Interviewer: The target is an MmcQ/YjbR family DNA-binding protein from bacteria.

Its sequence is: MITPDDFRRLALALPQAVEGAHMGTVDFRCGKIFATLGNPDGAWAMVKLTPDQQEMRVAAEPEIFTPVPGGWGRGGATRLRLAACDEATARGALLDAWRNVAPKKLLGANV

The starting antibody Fv, numbered sequentially along each chain, is: VH: EVQLVQSGAEVKKPGSSVKVSCKASGGTFNKYEISWVRQAPGQGLEWMGVIALKYGTTNYAQKFQGRVTITADESTSTAYMELSSLRSEDTAVYYCARWGFGSPGEISWGQGTLVTVSS VL: NFMLTQPHSVSESPGKTVTISCTRSSGSIGDDRVQWYQQRPGSAPTTVIYEDDKRLSGVPDRFSGSIDSSSNSASLTISGLKTEDEADYYCQSSDLYTLGEVFGGGTKLTVL

This is the structural model for those sequences.
Amino acid sequence: MITPDDFRRLALALPQAVEGAHMGTVDFRCGKIFATLGNPDGAWAMVKLTPDQQEMRVAAEPEIFTPVPGGWGRGGATRLRLAACDEATARGALLDAWRNVAPKKLLGANV
Amino acid sequence: EVQLVQSGAEVKKPGSSVKVSCKASGGTFNKYEISWVRQAPGQGLEWMGVIALKYGTTNYAQKFQGRVTITADESTSTAYMELSSLRSEDTAVYYCARWGFGSPGEISWGQGTLVTVSS
Amino acid sequence: NFMLTQPHSVSESPGKTVTISCTRSSGSIGDDRVQWYQQRPGSAPTTVIYEDDKRLSGVPDRFSGSIDSSSNSASLTISGLKTEDEADYYCQSSDLYTLGEVFGGGTKLTVL
């Protein structure tokens, strides 16, 4: 189990990650959005995975990961249930999402 | 090939509810999403909501939150959209549309269902 | 929550090329994938372009989609116009914050 503050801390630990907010939803960007927090409510986060990464994580841990319905989910965006998730799983999912949007210069850095 | 066949036209009174069906044929039902989109006479397309069939998860447009319910029955390969507390402004053609996860080639639309709300 | 703005109508002669624009009001057009739908009078919409520039199977290659970051817009281009292309065209993208879909207002294409 991780809290929303735990997820925020893990997201912001990634290189050049910055926090924003819109309509009550927190988002995390490395230029582009790679994660959100609080949509649809405080029980959920979202990580912007590839379709292949989404399929793998949903199949492995369906209690934690569920595709977002709609256009974002078809592109790989995946909900993460905070109450079912541990820190290691959240860190790994966040790293995948960050790598998917990060500038190539940053992808050489181990995080 | 995937076909979406919707239920027939309906005439409803204000304050009542309507439930439109969308039956899918071909393909594996639970690999898709079903979206519902409406079009008032002479107007553009307006998104109402979606169900991800494999996971049973839904998302609704804020405008319809509290009035719309989208469900599915895998055994009959049918999705449903129910809209309650009908008003004359809800007069529209209601479409279902189907998308596959990670697949570009499985996008199709139903024929539409006219719902007329009048006294 | 953003809006997608399309011209109300466009017209062009058979054999010519037309471009229909779709301008995003806030945020970047490149953040979300753009779809294009064709709707002939009295008919259900059909999908012609998905994920910015990919044609659905069976759509002629004279239909193409593109993204222009400088104008914050998507475009549908139809070359070699045919009278059968006369229809309403809608762009659509997804809103990250509402997790919903946003449609443009539609463009009526007349082939003169």
């Amino acid at each position: 189990m991780i809290t929303p503050d735990d997820f925020r801390r893990l997201a912001l630990a990634l290189p050049q990650a910055v926090e924003g907010a819109h309509m009550g939803t927190v988002d995390f960007r490395c230029g582009k959005i790679f994660a959100t927090l609080g949509n649809p409510d405080g029980a959920w986060a979202m990580v912007k995975l590839t379709p292949d990464q989404q399929e793998m994580r949903v199949a492995a841990e369906p209690e934690i990961f569920t595709p977002v319905p709609g256009g974002w989910g078809r592109g790989g965006a995946t909900r993460l249930r905070l109450a079912a998730c541990d820190e290691a799983t959240a860190r790994g999912a966040l790293l995948d999402a960050w790598r998917n949007v990060a500038p190539k210069k940053l992808l050489g850095a181990n995080v | 090939e995937v076909q979406l066949v919707q239920s027939g036209a309906e005439v409803k009174k204000p304050g009542s509810s309507v439930k439109v069906s969308c039956k899918a044929s071909g393909g594996t039902f639970n690999k898709y999403e079903i979206s519902w989109v409406r079009q008032a006479p002479g107007q553009g397309l307006e998104w109402m909501g979606v169900i991800a069939l494999k996971y049973g998860t839904t998302n609704y447009a804020q405008k319809f939150q509290g009035r719309v319910t989208i469900t599915a029955d895998e055994s009959t390969s049918t999705a449903y959209m129910e809209l309650s507390s009908l008003r004359s402004e809800d007069t529209a053609v209601y479409y279902c549309a189907r998308w596959g996860f990670g697949s570009p080639g499985e996008i199709s639309w139903g024929q539409g269902t006219l719902v007329t709300v009048s006294s | 929550n953003f809006m997608l703005t399309q011209p109300h109508s466009v017209s062009e002669s058979p054999g010519k090329t037309v471009t229909i624009s779709c301008t995003r009001s806030s945020g970047s057009i490149g953040d979300d994938r753009v779809q294009w739908y064709q709707q002939r009078p009295g008919s259900a919409p059909t999908t012609v372009i998905y994920e910015d520039d990919k044609r659905l199977s069976g759509v002629p290659d004279r239909f193409s989609g593109s993204i222009d970051s400088s104008s914050n817009s998507a475009s549908l281009t139809i070359s070699g116009l045919k009278t059968e292309d006369e229809a309403d065209y809608y762009c659509q993208s997804s809103d990250l914050y509402t997790l919903g879909e946003v449609f443009g207002g539609g463009t009526k294409l007349t082939v003169l």

Designer: All the structures and binding outcomes here are predicted, not measured.

Interviewer: Would ordering VH T57D with VL T98S give me a better binder than the start, our reference?

Designer: No, a worse one is predicted. VH Thr57 grazes target Thr66, Pro67 and Pro69, while VL Thr98 rests against target Met23. One substitution adds charge and the other removes a methyl group, but the candidate has no reliable pose, and neither can be blamed alone.

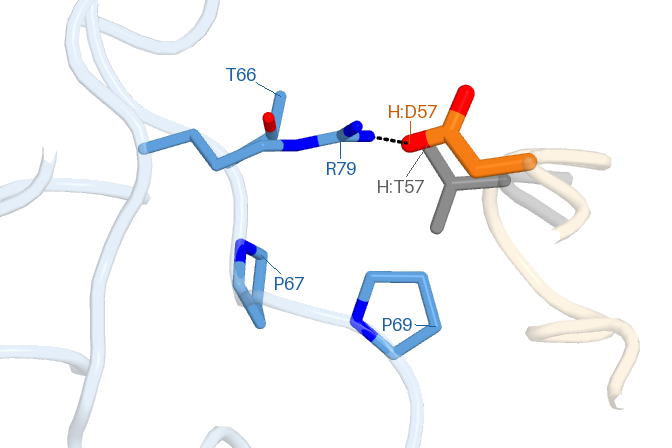
VH T57D, with the old side chain gray, the new one orange, and target Thr66, Pro67, Pro69 and Arg79 blue. Here and below, any dashes link polar atoms that lie close in one sampled model; only those that persist from model to model count as bonds in the text.

Interviewer: If we introduce VL T98F, should we expect improvement?

Designer: No, expect a steep decline. A phenyl ring may be too bulky where threonine meets target Met23, though the modelled complex is too uncertain to confirm that.

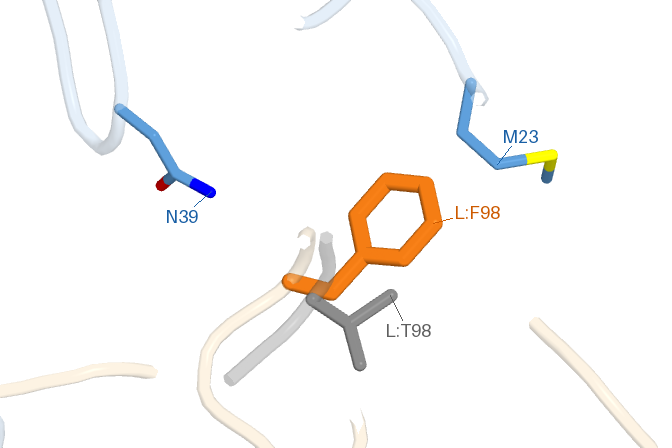
VL T98F beside target Met23 and Asn39.

Interviewer: Would VL Y97W disrupt binding?

Designer: No, predicted binding looks undisturbed. This CDR-L3 tyrosine lies against target His22, Thr25 and Asp27 and hydrogen-bonds to Asp27 and Arg29. Tryptophan loses those bonds but keeps the packing and a backbone hydrogen bond to target Asn39. It also reaches target Ile33, which may compensate. The reference keeps tyrosine.

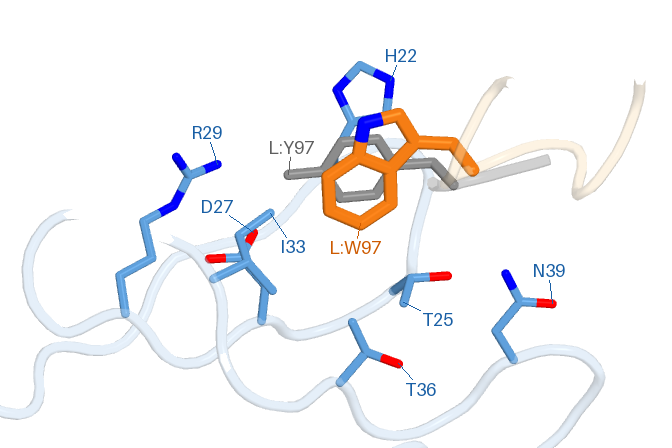
VL Y97W among target His22, Thr25, Asp27, Arg29, Ile33 and Asn39.

Interviewer: Would a candidate with VH W99F and VL D31S lose grip?

Designer: Yes, its modelled grip loosens. VH Trp99 leans on target Arg74, and VL Asp31 skims target Lys48 and Trp72. A smaller ring could offer arginine less surface, but no dependable pose emerges, and this pairing cannot separate the two effects.

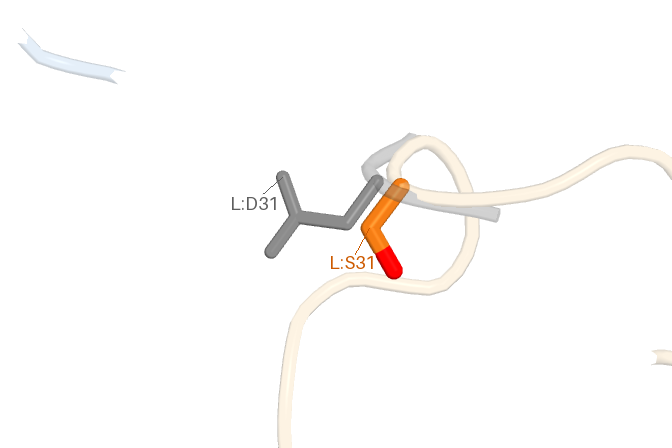
VL D31S, with no target residue close enough to draw.

Interviewer: Imagine changing only VL L96I. How would affinity compare?

Designer: Predicted affinity is roughly unchanged. Both side chains contact target Ile33 and Trp72, with isoleucine trading Thr36 for Met46. This largely hydrophobic patch seems to accept either shape, and leucine stays.

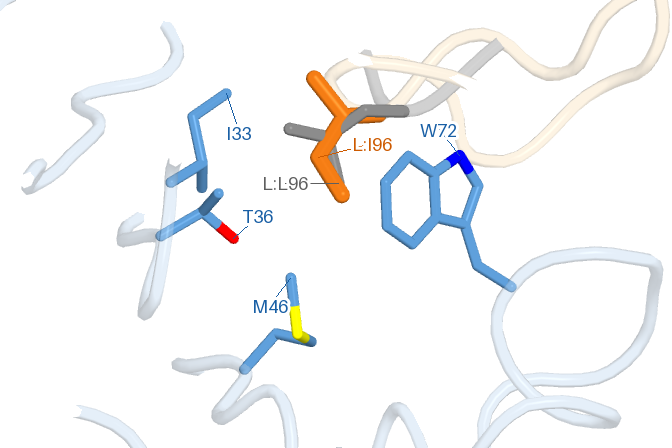
VL L96I with target Ile33, Thr36, Met46 and Trp72.

Interviewer: Would ordering VH A52L give me a better binder?

Designer: Yes, a better one is predicted. In CDR-H2, alanine hardly reaches target Pro69, whereas leucine settles against both Pro67 and Pro69. The longer side chain probably buries more of those nonpolar rings. This candidate becomes the reference.

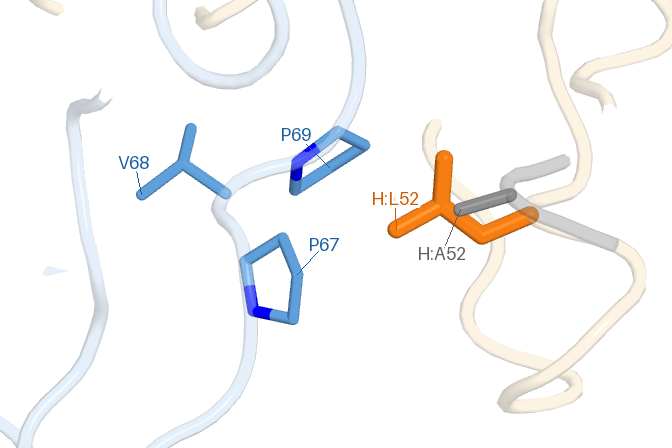
VH A52L beside target Pro67, Val68 and Pro69.

Interviewer: If we now introduce VL D31S alone, should we expect improvement?

Designer: No, expect a decline. Either residue at this CDR-L1 position only brushes target Trp72, and VH Glu33 even gains contact with target Gly70. The contacts don't explain the result, and aspartate stays.

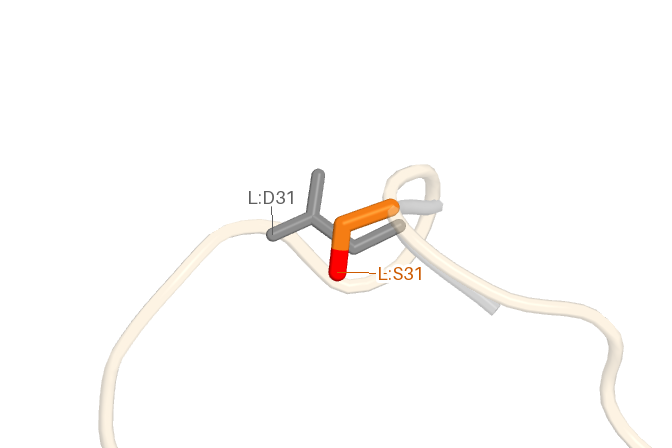
VL D31S, with no target residue within drawing range.

Interviewer: Would VL Y97Q disrupt binding?

Designer: Yes, severe disruption is predicted. In the current reference, the tyrosine sits against target His22 and Thr25 and hydrogen-bonds to Asp27 and, through the backbone, Asn39. The candidate cannot be placed reliably. Since tryptophan is tolerated, I infer that glutamine's polar group cannot replace a broad aromatic face.

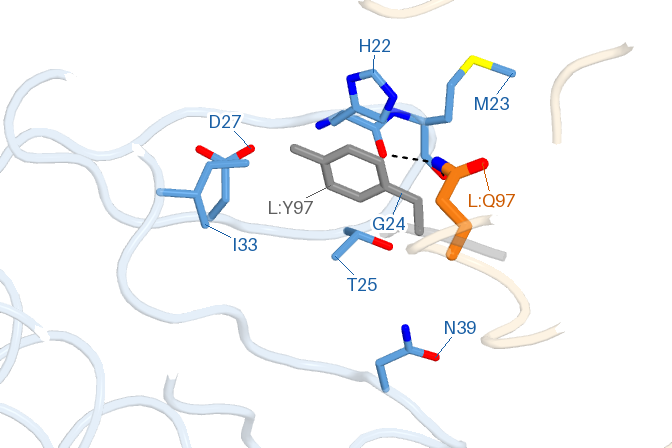
VL Y97Q among target His22, Thr25, Asp27 and Asn39.

Interviewer: Would VL Y97S lose grip on the target?

Designer: Yes, its computed grip loosens sharply, again without a trustworthy pose. Serine retains a hydroxyl but is probably too short to reach tyrosine's partners, which again points to the ring. Tyrosine stays.

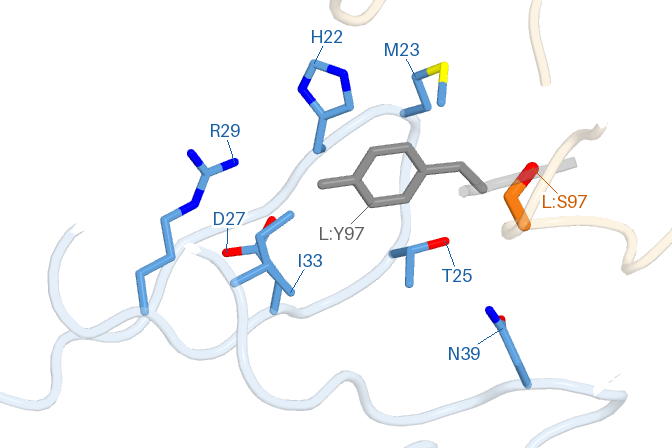
VL Y97S with target His22, Thr25, Asp27, Arg29 and Asn39.

Interviewer: Imagine the reference with only VL E101K added. How would affinity compare?

Designer: Expected affinity is far lower. This CDR-L3 glutamate hydrogen-bonds to the backbone of target Gly71 and forms a salt bridge with Arg74. Lysine reverses the charge and plausibly repels that arginine, although its placement is uncertain. The reference stands.

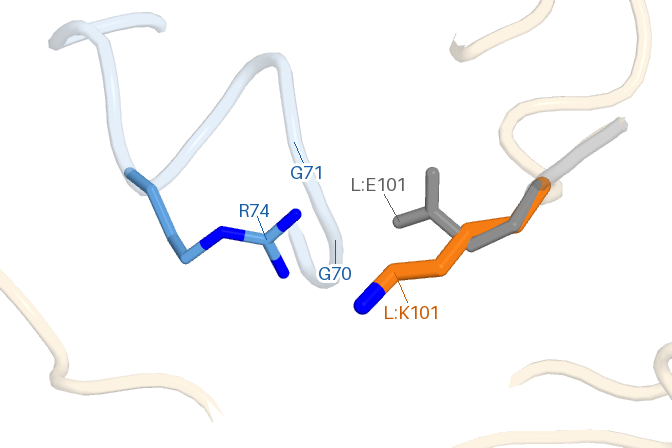
VL E101K laid onto the earlier design's pose, with target Gly70, Gly71 and Arg74.

Interviewer: Would ordering VH G102R give me a better binder?

Designer: Yes, the prediction improves. This CDR-H3 glycine has no lasting target contact. Arginine reaches target Pro51 and hydrogen-bonds to Gln54 and the Arg74 backbone. Elsewhere, VH Val50 gains packing against target Pro69, and VL Tyr97 against target Asp27 and Ile33, while VL Glu101 loses its salt bridge. The wider footprint apparently outweighs that loss, and this is the new reference.

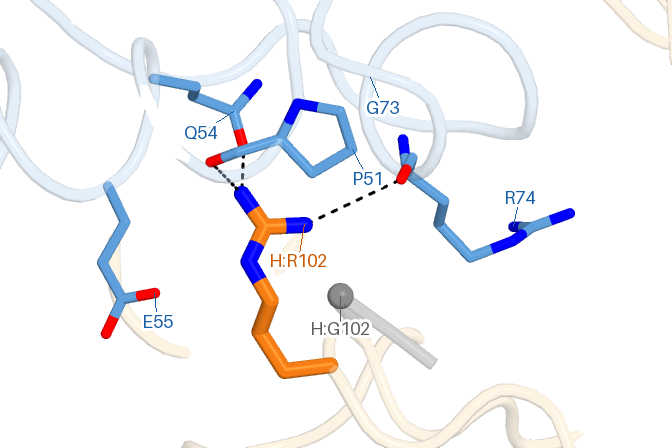
VH G102R near target Pro51, Gln54, Glu55 and Arg74.

Interviewer: If we introduce VH E33D, should we expect improvement?

Designer: No, expect no meaningful change. The shorter acid in CDR-H1 keeps the salt bridge to target Arg74 but drops the hydrogen bond to the Gly70 backbone. VH Arg102 loses its bond to the target Arg74 backbone, while VL Asn1 gains a backbone hydrogen bond with target His22. Preserving the charge pair seems sufficient. The reference keeps glutamate.

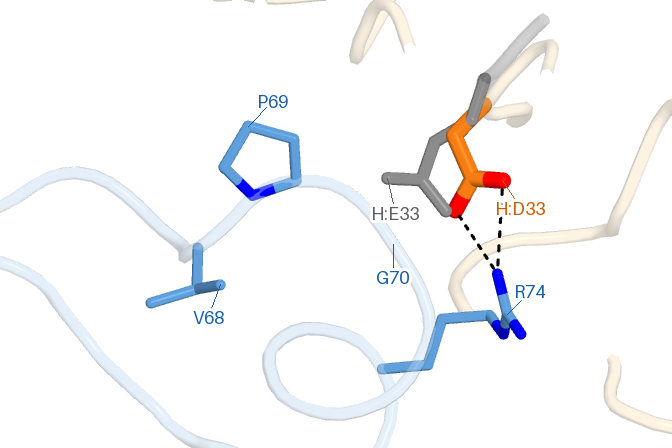
VH E33D beside target Pro69, Gly70 and Arg74.

Interviewer: Would VH F101D disrupt binding?

Designer: Yes, predicted binding weakens. This CDR-H3 phenylalanine nestles against target Gln54, Pro67, Gly73 and Arg74. Aspartate holds no steady contact, and neighbouring VH Arg102 loses its hold on target Pro51, Gln54 and Arg74. The ring may both cover this surface and position the loop, and it stays.

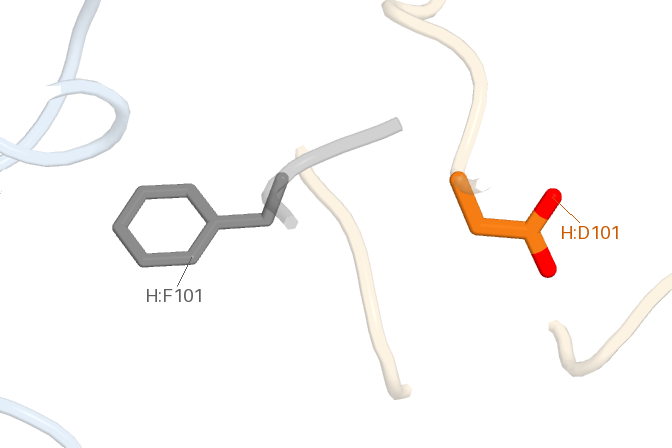
VH F101D, with the old binder laid onto the new pose and no target residue close enough to draw.

Interviewer: Would a candidate with VH R102Y and VL E101D lose grip?

Designer: No, its modelled grip tightens. VH Tyr102 keeps arginine's contact with target Pro51 and hydrogen bond to Gln54, gives up the Arg74 backbone bond, and lies along Gln54 and Glu55. VL Asp101 only grazes target Gly71, losing glutamate's hydrogen bond. VH Glu33 gains packing against target Gly70, and VL Asn1 a backbone hydrogen bond with target His22. The ring may suit this helical surface, but neither substitution can take the credit alone. Both enter the reference.

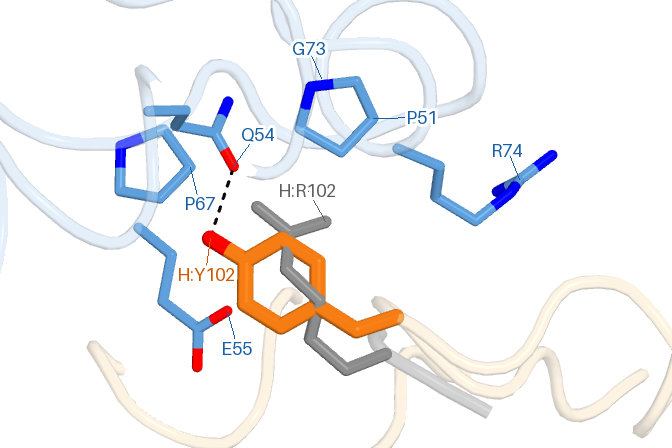
VH R102Y with target Pro51, Gln54, Glu55 and Arg74.

Interviewer: Imagine changing only VH E33Q. How would affinity compare?

Designer: Predicted affinity is far lower. Glutamine preserves the packing and hydrogen bond at target Gly70 and still touches Arg74, but the salt bridge disappears. VH Tyr55 gains contact with target Thr66 without rescuing the candidate. Given that aspartate is tolerated, charge appears to matter more here than length, and glutamate stays.

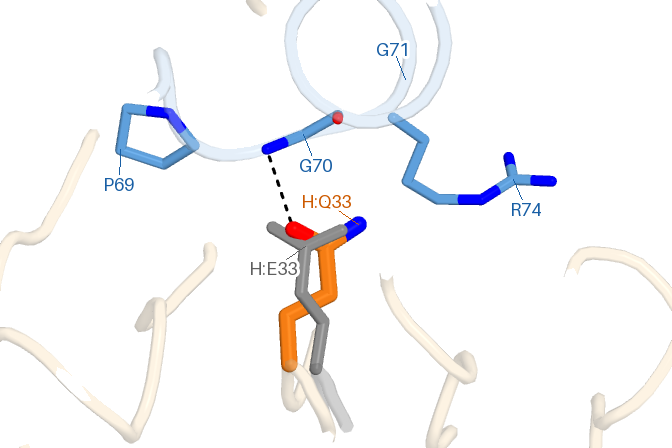
VH E33Q beside target Pro69, Gly70, Gly71 and Arg74.

Interviewer: Which candidate ranks best overall?

Designer: The one carrying VH A52L, VH G102Y and VL E101D relative to the start. It is predicted to bind far better than the start, with a confidently modelled interface.

Its sequence is: VH: EVQLVQSGAEVKKPGSSVKVSCKASGGTFNKYEISWVRQAPGQGLEWMGVILLKYGTTNYAQKFQGRVTITADESTSTAYMELSSLRSEDTAVYYCARWGFYSPGEISWGQGTLVTVSS VL: NFMLTQPHSVSESPGKTVTISCTRSSGSIGDDRVQWYQQRPGSAPTTVIYEDDKRLSGVPDRFSGSIDSSSNSASLTISGLKTEDEADYYCQSSDLYTLGDVFGGGTKLTVL

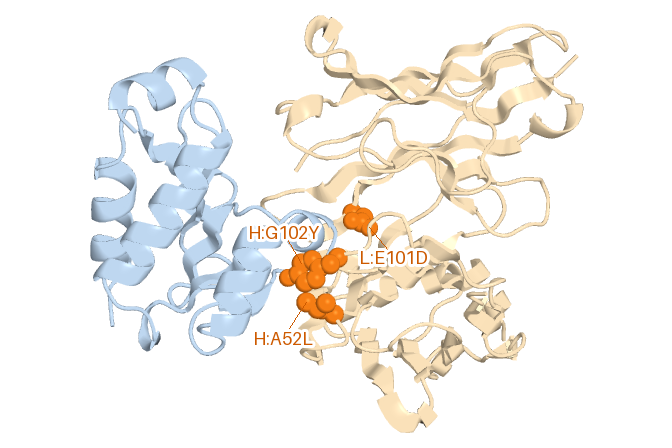
The whole final complex, with the target pale blue, the binder pale orange and side chains that differ from the start as orange spheres.

Interviewer: What does this target want from a binder?

Designer: The predictions favor surrounding target Arg74 with an acid at VH 33 and aromatic rings at VH 101 and probably VH 99. They also favor a large aromatic at VL 97, against target His22, Thr25 and Asp27. Leucine at VH 52 suits target Pro67 and Pro69, and either leucine or isoleucine at VL 96 suits target Ile33 and Trp72. At VH 102, they prefer a large hydrogen-bonding side chain that reaches target Pro51 and Gln54, with tyrosine ranking best alongside VL Asp101.

They argue against neutralizing VH Glu33, putting a positive charge at VL 101, or swapping the rings at VL 97 and VH 101 for smaller polar groups. They also disfavor a bulky ring at VL 98 and, for reasons the contacts leave open, serine at VL 31.